The target was the Ragulator complex protein LAMTOR4 homolog from Dictyostelia.

Target sequence: MSAPDILKDFKGSLTIEQDGSISSASGILQESFYNNKEFASTIISMLHDVNKITSSNNQEFKRMTVSFSEQTFIVTAIGTKIYVVVQ

Starting nanobody, numbered sequentially along the chain: QVKLQESGGGLVQPGGSLRLSCASSVPIDNFFLLGWYRQAPGKQRELVAGINFLDRTNYADSVKGRFTISRDDAKNTVFLQMNSLTTEDTAVYYCNARRATSTPIYEYWGQGTQVTVSS

Co-folded model of the target and the binder:
Amino acid sequence: MSAPDILKDFKGSLTIEQDGSISSASGILQESFYNNKEFASTIISMLHDVNKITSSNNQEFKRMTVSFSEQTFIVTAIGTKIYVVVQ
Amino acid sequence: QVKLQESGGGLVQPGGSLRLSCASSVPIDNFFLLGWYRQAPGKQRELVAGINFLDRTNYADSVKGRFTISRDDAKNTVFLQMNSLTTEDTAVYYCNARRATSTPIYEYWGQGTQVTVSS
């Protein structure tokens, strides 16, 4: 029996640095539509707006989940970095 | 129009301290990243310190433990506390702010403030 397949549920990952640059990409997020500055800027802009809502309600941001018909993006911030994964 | 104005530079002896301020013409919560850069004569501009919209900070290795970036959203101001200064900290210090939209990231610079560390 192999280890649990929980890690096999992700189709790709992408790391956005504090300055907005992309430092790594794997799986489907390596494609040029995702691995570019406009996508990173969009993710940052969305997180920035979400954080204004959670801060005004005295709540801490944990993660943002964006679901489409065939893909789900999970976005989190750890330290100074932003992580995007696709299920 | 976004405008950034630095203040607090000047002449200081080695071992001394200075506090730089950067006043913004717009609320600083408009920016996902605020930072300080410096440029010494004949050298490339380098990042000194950054603070993001989650109040997470990063520093250049050369200033870690001596410099502290902070922000005061009510005053629309970013600060750089500089302690234990050496002559190698002599430079023009620039305030920088970055704003993300659904289009490319926009970047804004202040005019700079001179810091001179000299006996």

All structures and binding effects here are computed predictions, so experiments could tell a different story.

Trial 1 changed the binder's Asp29 to His, Thr57 to Asn, Ala100 to Gln and Ile105 to Leu, and gave a far poorer predicted binder. Asp29 had contacted target His48 and Lys52, while Thr57 had only grazed the surface. In CDR3, Ala100 had rested against target Ile44 and Ser45, and Ile105 against target Gly20 and Ser41. The variant could not be placed reliably. Glutamine may have been too bulky for the alanine's spot, but no mutation was isolated.

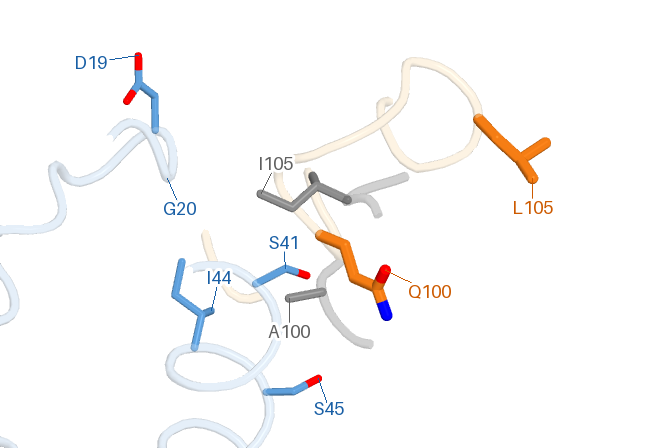
Ala100 to Gln and Ile105 to Leu near target Gly20, Ser41, Ile44 and Ser45, with old side chains gray, new ones orange and target residues blue. Here and below, any dashes link polar atoms that lie close in one sampled model; the discussion ignores those that don't recur across predictions.

Trial 2 combined Phe32 to Tyr, Leu33 to Arg and Ser102 to Trp. This was also a much poorer predicted binder, with no dependable binding geometry. Phe32 had lain against target Asp19 and Ile44, Leu33 had met target Gln18, and Ser102 had brushed target Thr42. All three side chains grew, so crowding was one possible cause.

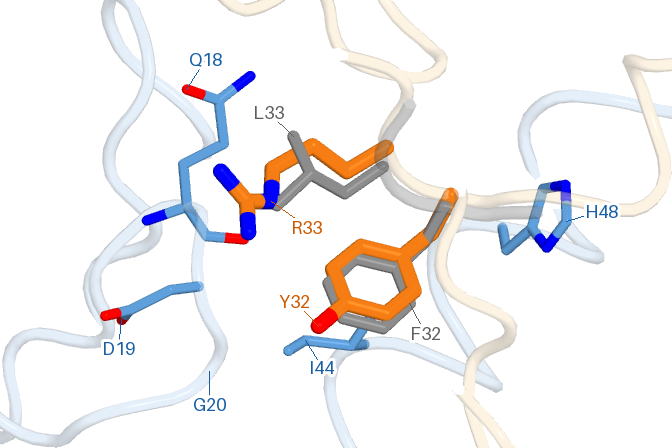
Phe32 to Tyr and Leu33 to Arg beside target Gln18, Asp19 and Ile44.

In trial 3, Phe32 to Tyr, Leu54 to Lys and Ser102 to Phe made a far poorer predicted binder. Leu54 had touched target Asn51, and a charge may have been costly in that contact, though the complex was too uncertain to tell.

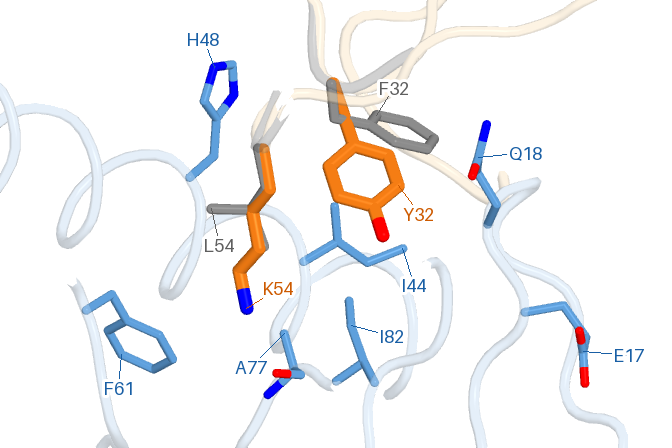
Phe32 to Tyr and Leu54 to Lys, overlaid on the earlier pose, near target Ile44, His48, Phe61 and Ala77.

Trial 4 made only Phe53 to Leu, which was enough for a much poorer predicted binder. This CDR2 residue had covered Leu47, His48 and Asn51 on a target helix, with its backbone hydrogen bonded to that asparagine. No convincing complex remained, suggesting that the loop, as it then stood, depended on the ring's broad surface.

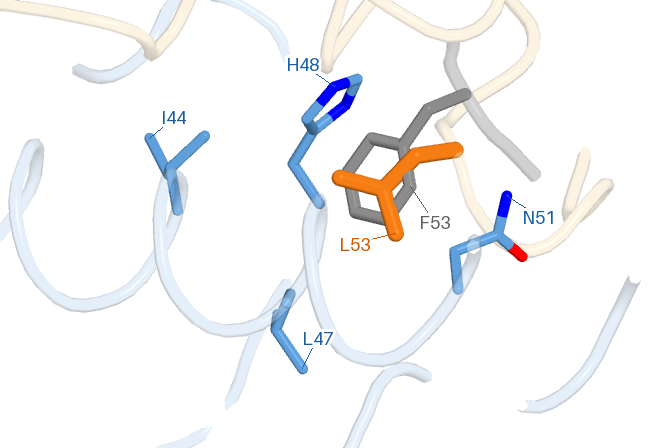
Phe53 to Leu facing target Leu47, His48 and Asn51.

With Asn30 to His, Phe53 to Tyr and Leu54 to Phe, trial 5 was a far poorer predicted binder and had no reliable placement. Asn30 had sat at the fringe, near target His48 and Lys52. A tyrosine hydroxyl may have been unwelcome beside the target's nonpolar Leu47, but either accompanying mutation could have contributed.

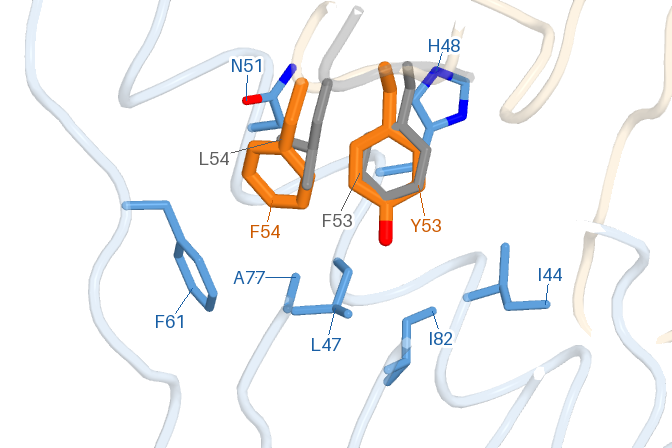
Phe53 to Tyr and Leu54 to Phe near target Leu47, Asn51 and Phe61.

Trial 6 paired Phe32 to His with Asn52 to Tyr, and a much poorer predicted binder resulted. It put a more polar ring where Phe32 had met target Ile44, and a large one where Asn52 had skimmed target Gln18, Gly79 and Thr80. The new contacts could not be established.

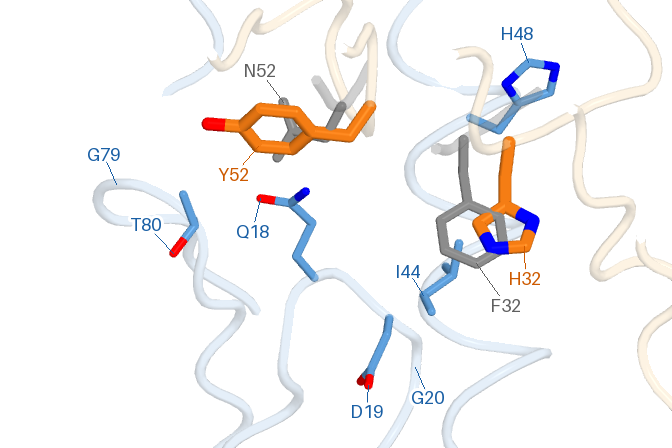
Phe32 to His and Asn52 to Tyr with target Gln18, Ile44, Gly79 and Thr80.

Leu33 to Lys and Ser102 to Thr, in trial 7, produced a far poorer predicted binder whose position on the target was uncertain. Leu33 had offered target Gln18 a nonpolar surface, which a flexible, charged lysine may have replaced badly. Ser102 had hardly been in contact.

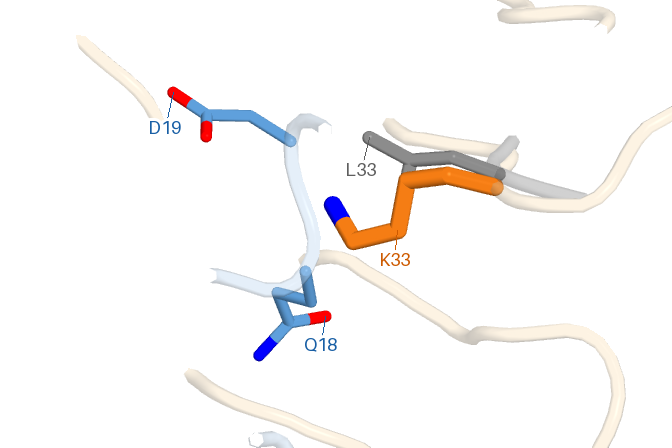
Leu33 to Lys beside target Gln18 and Asp19.

Trial 8 changed Phe32 to Met and Phe53 to Leu, again giving a much poorer predicted binder. Both rings had leaned on the target helix carrying Ile44 and Leu47, and no trustworthy complex emerged without them. Since Phe53 to Leu had been damaging alone, this said little about methionine.

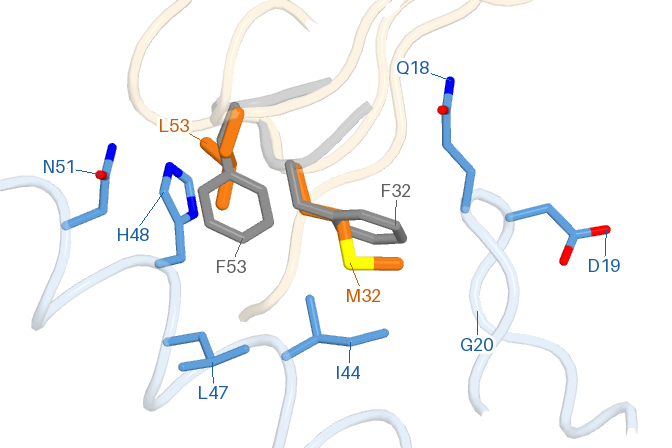
Phe32 to Met and Phe53 to Leu, overlaid on the earlier pose, near target Asp19, Ile44, Leu47 and His48.

Trial 9 introduced Leu33 to Trp and Thr103 to Arg, and this better predicted binder replaced the start as the working design. Trp33 kept the contact with target Gln18, presumably offering it a broader face. Thr103 had made a backbone hydrogen bond to target Ser41, and Arg103 now lay against target Glu38, whose opposite charge may have helped. Elsewhere, binder Leu54 reached target Phe61, while binder Arg98 lost its hydrogen bond to the backbone of target Asp19. The credit could not be divided between the mutations.

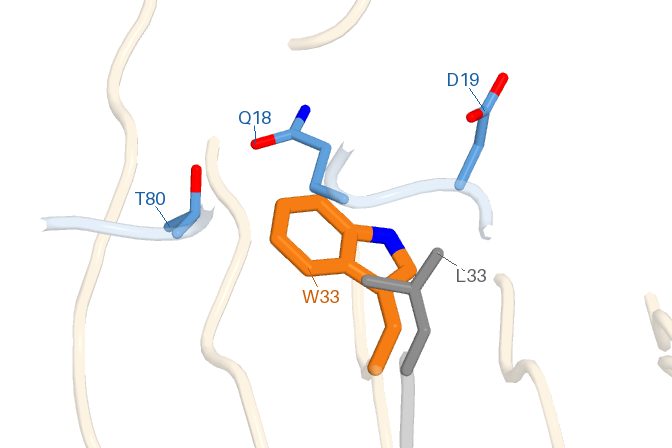
Leu33 to Trp near target Gln18, Asp19 and Thr80.

Pro104 to Glu alone made trial 10 a better predicted binder, and it was kept. Proline had only grazed target Ser41, whereas Glu104 hydrogen bonded to it through the backbone. Proline lacks an amide hydrogen and restricts loop shape, so the gain probably owed more to removing it than to adding a charge.

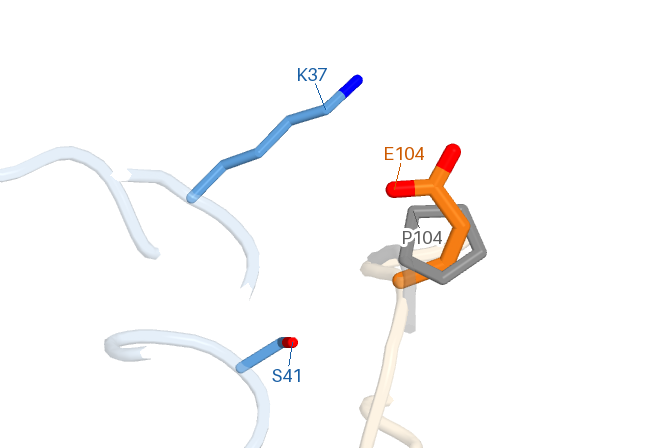
Pro104 to Glu beside target Lys37 and Ser41.

Trial 11 tested Leu54 to Phe by itself and yielded a poorer predicted binder than the working design. The ring kept leucine's contacts with target Asn51 and Phe61 and added target Ala77. However, binder Arg56 lost a salt bridge to target Glu60, which may have outweighed the extra packing in this version of the loop.

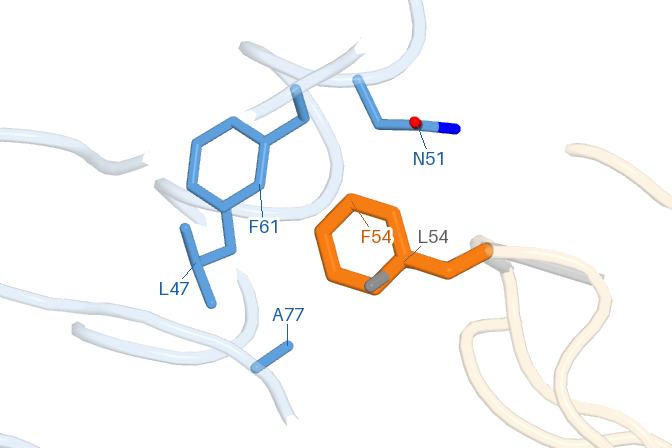
Leu54 to Phe among target Leu47, Asn51, Phe61 and Ala77.

Trial 12 carried Phe31 to Gln, Phe53 to Tyr and Leu54 to Val. It was a far poorer predicted binder, with no credible placement. Phe31 had only brushed target His48, but the CDR2 pair had covered target Leu47, His48, Asn51 and Phe61. As in trial 5, tyrosine at binder position 53 was a suspect without being isolated.

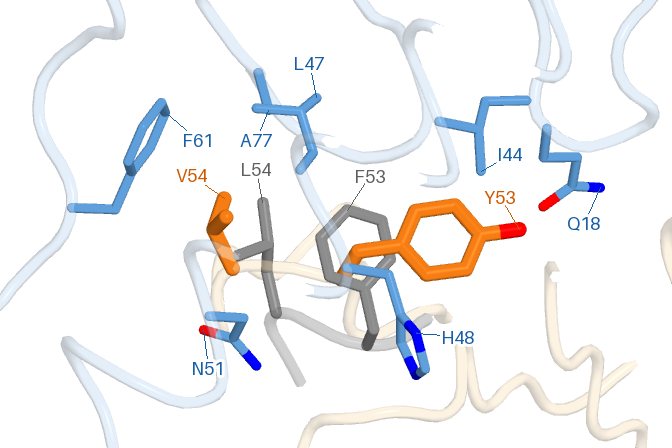
Phe53 to Tyr and Leu54 to Val near target Leu47, His48, Asn51 and Phe61.

In trial 13, Asp29 to Ser and Asn52 to Phe led to a poorer predicted binder. Phe52 spread across target Gln18 and Gly79 through Ile82, a region the asparagine had scarcely reached. Ser29 kept the backbone hydrogen bond to target His48 but let go of target Lys52. Binder Phe53 also lost its bond to target Asn51, Leu54 its contact with target Phe61, and Arg56 its salt bridge. The added packing seemed to come at the expense of neighboring interactions.

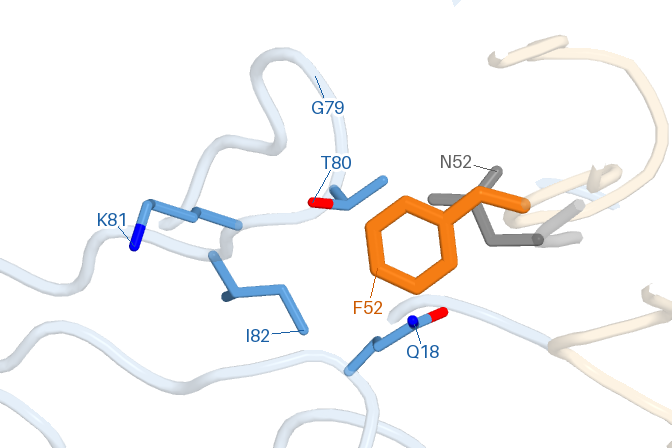
Asn52 to Phe with target Gln18, Gly79, Thr80, Lys81 and Ile82.

Trial 14 joined Asn52 to Phe, Phe53 to Leu and Leu54 to Phe, giving a better predicted binder that became the working design. Phe52 lay against target Gln18, Thr80 and Ile82, and Leu53 still covered target Leu47 and His48. Phe54 contacted target Val50, Asn51, Phe61 and Ala77, and took over the backbone hydrogen bond to that asparagine. Binder Arg56 traded its salt bridge for contact with target Ala77, and binder Asp29 lost its bond to target Lys52.

Each of these mutations had appeared earlier in a poorer predicted binder. A plausible reading was that the smaller middle residue let the flanking rings settle, while they replaced the surface it had given up.

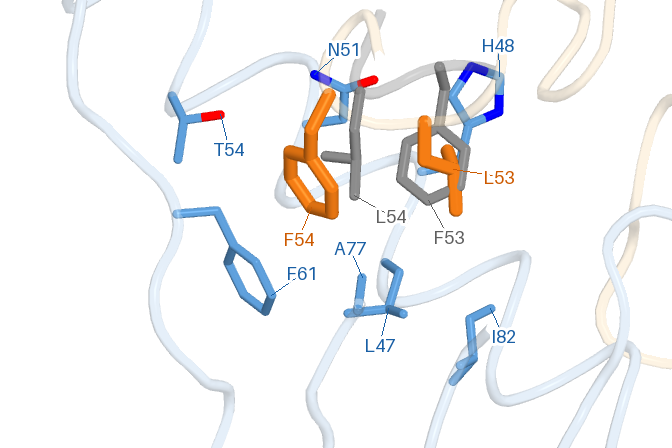
Leu54 to Phe and Phe53 to Leu against target Leu47, His48, Asn51, Phe61 and Ala77.

Phe32 to Tyr and Trp33 to Pro left trial 15 a much poorer predicted binder that could not be positioned with confidence. The old residues had contacted target Ile44 and Gln18, respectively. Proline removed a large ring and may also have distorted the backbone at the end of CDR1.

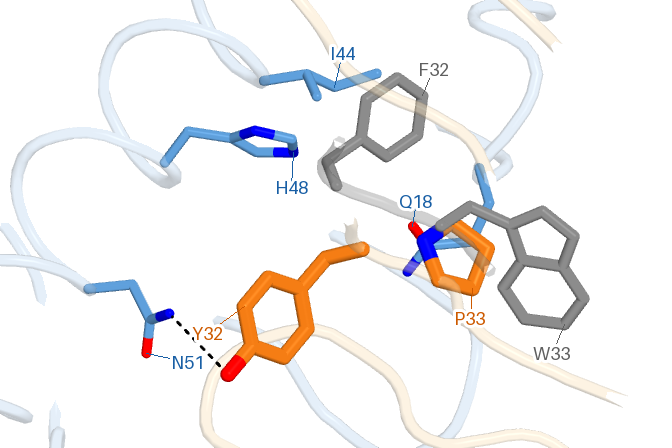
Phe32 to Tyr and Trp33 to Pro near target Gln18, Ile44 and His48.

Trial 16 made Asn30 to Asp, Phe32 to Tyr, Phe54 to Leu and Arg98 to Ala. It was about as good a predicted binder as the working design, which stayed unchanged. Tyr32 kept target Ile44, added target His48 and hydrogen bonded to the backbone of target Gln18, while Asp30 remained peripheral. Leu54 shifted toward target His48 and Lys52, leaving target Val50, Phe61 and Ala77. Ala98 gave up arginine's contacts with target Gln18 and Asp19. Gains and losses may have canceled.

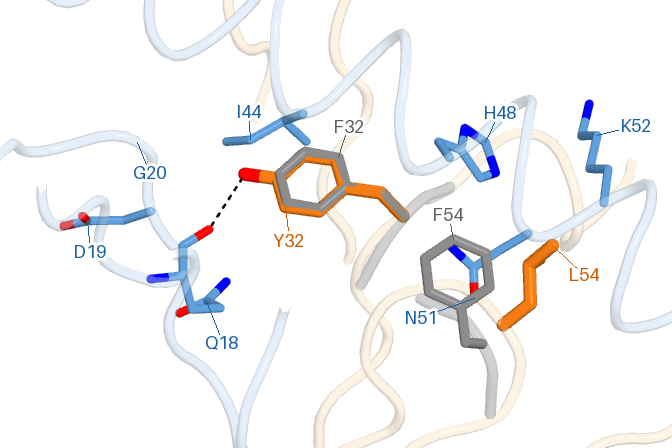
Phe54 to Leu and Phe32 to Tyr, with the old binder overlaid on the new pose, near target Gln18, Ile44, His48 and Asn51.

Trial 17 combined Phe32 to Tyr, Arg56 to His, Arg98 to Lys and Glu104 to Gly. The result was a better predicted binder, and all four were kept. Tyr32 again added target His48 and the backbone of target Gln18 to the old contact with target Ile44. Lys98 bonded to the side chain of target Gln18, whose backbone arginine had held. His56 retained target Gly79 but released target Ala77.

Gly104 preserved the backbone bond to target Ser41, supporting the idea that glutamate's side chain had been dispensable. Binder Phe31 and Ala100 gained backbone bonds to target His48 and Ser45, respectively, while binder Asn58, Ser102 and Arg103 lost hydrogen bonds. No single mutation could be credited.

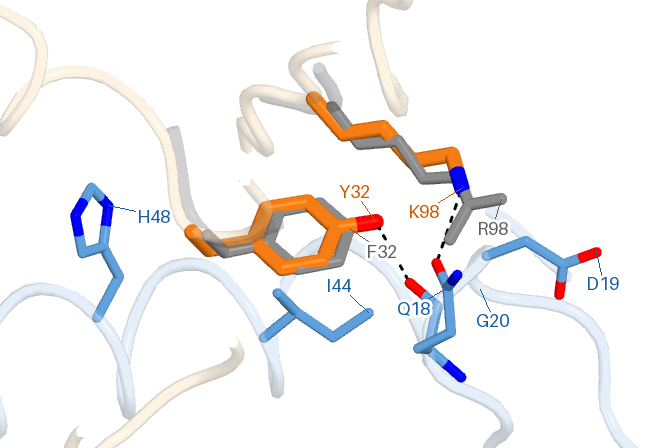
Phe32 to Tyr and Arg98 to Lys beside target Gln18, Asp19, Ile44 and His48.

The design from trial 17 was the best overall, a far better predicted binder than the start, with a confidently modeled interface. It carried Tyr32, Trp33, Phe52, Leu53, Phe54, His56, Lys98, Arg103 and Gly104.

Final sequence: QVKLQESGGGLVQPGGSLRLSCASSVPIDNFYWLGWYRQAPGKQRELVAGIFLFDHTNYADSVKGRFTISRDDAKNTVFLQMNSLTTEDTAVYYCNAKRATSRGIYEYWGQGTQVTVSS

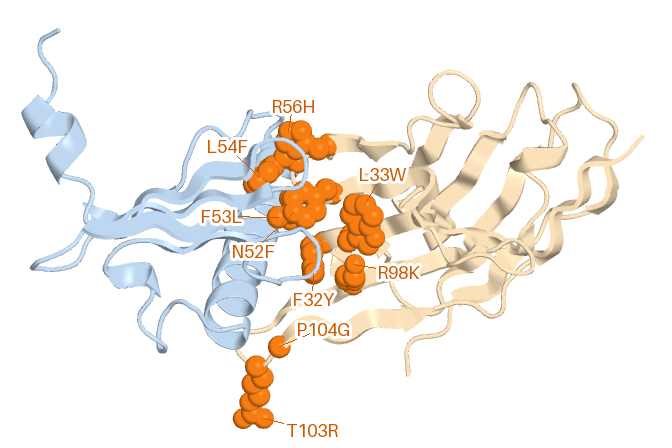
The whole final complex, with the target pale blue, the binder pale orange and side chains that differ from the start as orange spheres.

Overall, the predictions favored a hydrophobic CDR2 with Phe52, Leu53 and Phe54 installed together, covering the target from helical Leu47, Val50 and Asn51 across to Phe61, Ala77 and Ile82. In CDR1, they favored aromatic residues, with Trp33 against target Gln18 and, in the final setting, Tyr32 linking that glutamine's backbone to target Ile44 and His48. In CDR3, the preferred design had a hydrogen bond donor at 98 for target Gln18, a small alanine at 100 against target Ile44 and Ser45, and backbone at 101 and 104 available to target Ser41.

The predictions argued against proline at binder position 104 and against introducing Leu53 or Phe54 alone. Positive charge or proline at binder position 33, tyrosine at 53, and lysine or valine at 54 also looked worth avoiding, though these were only tested alongside other mutations.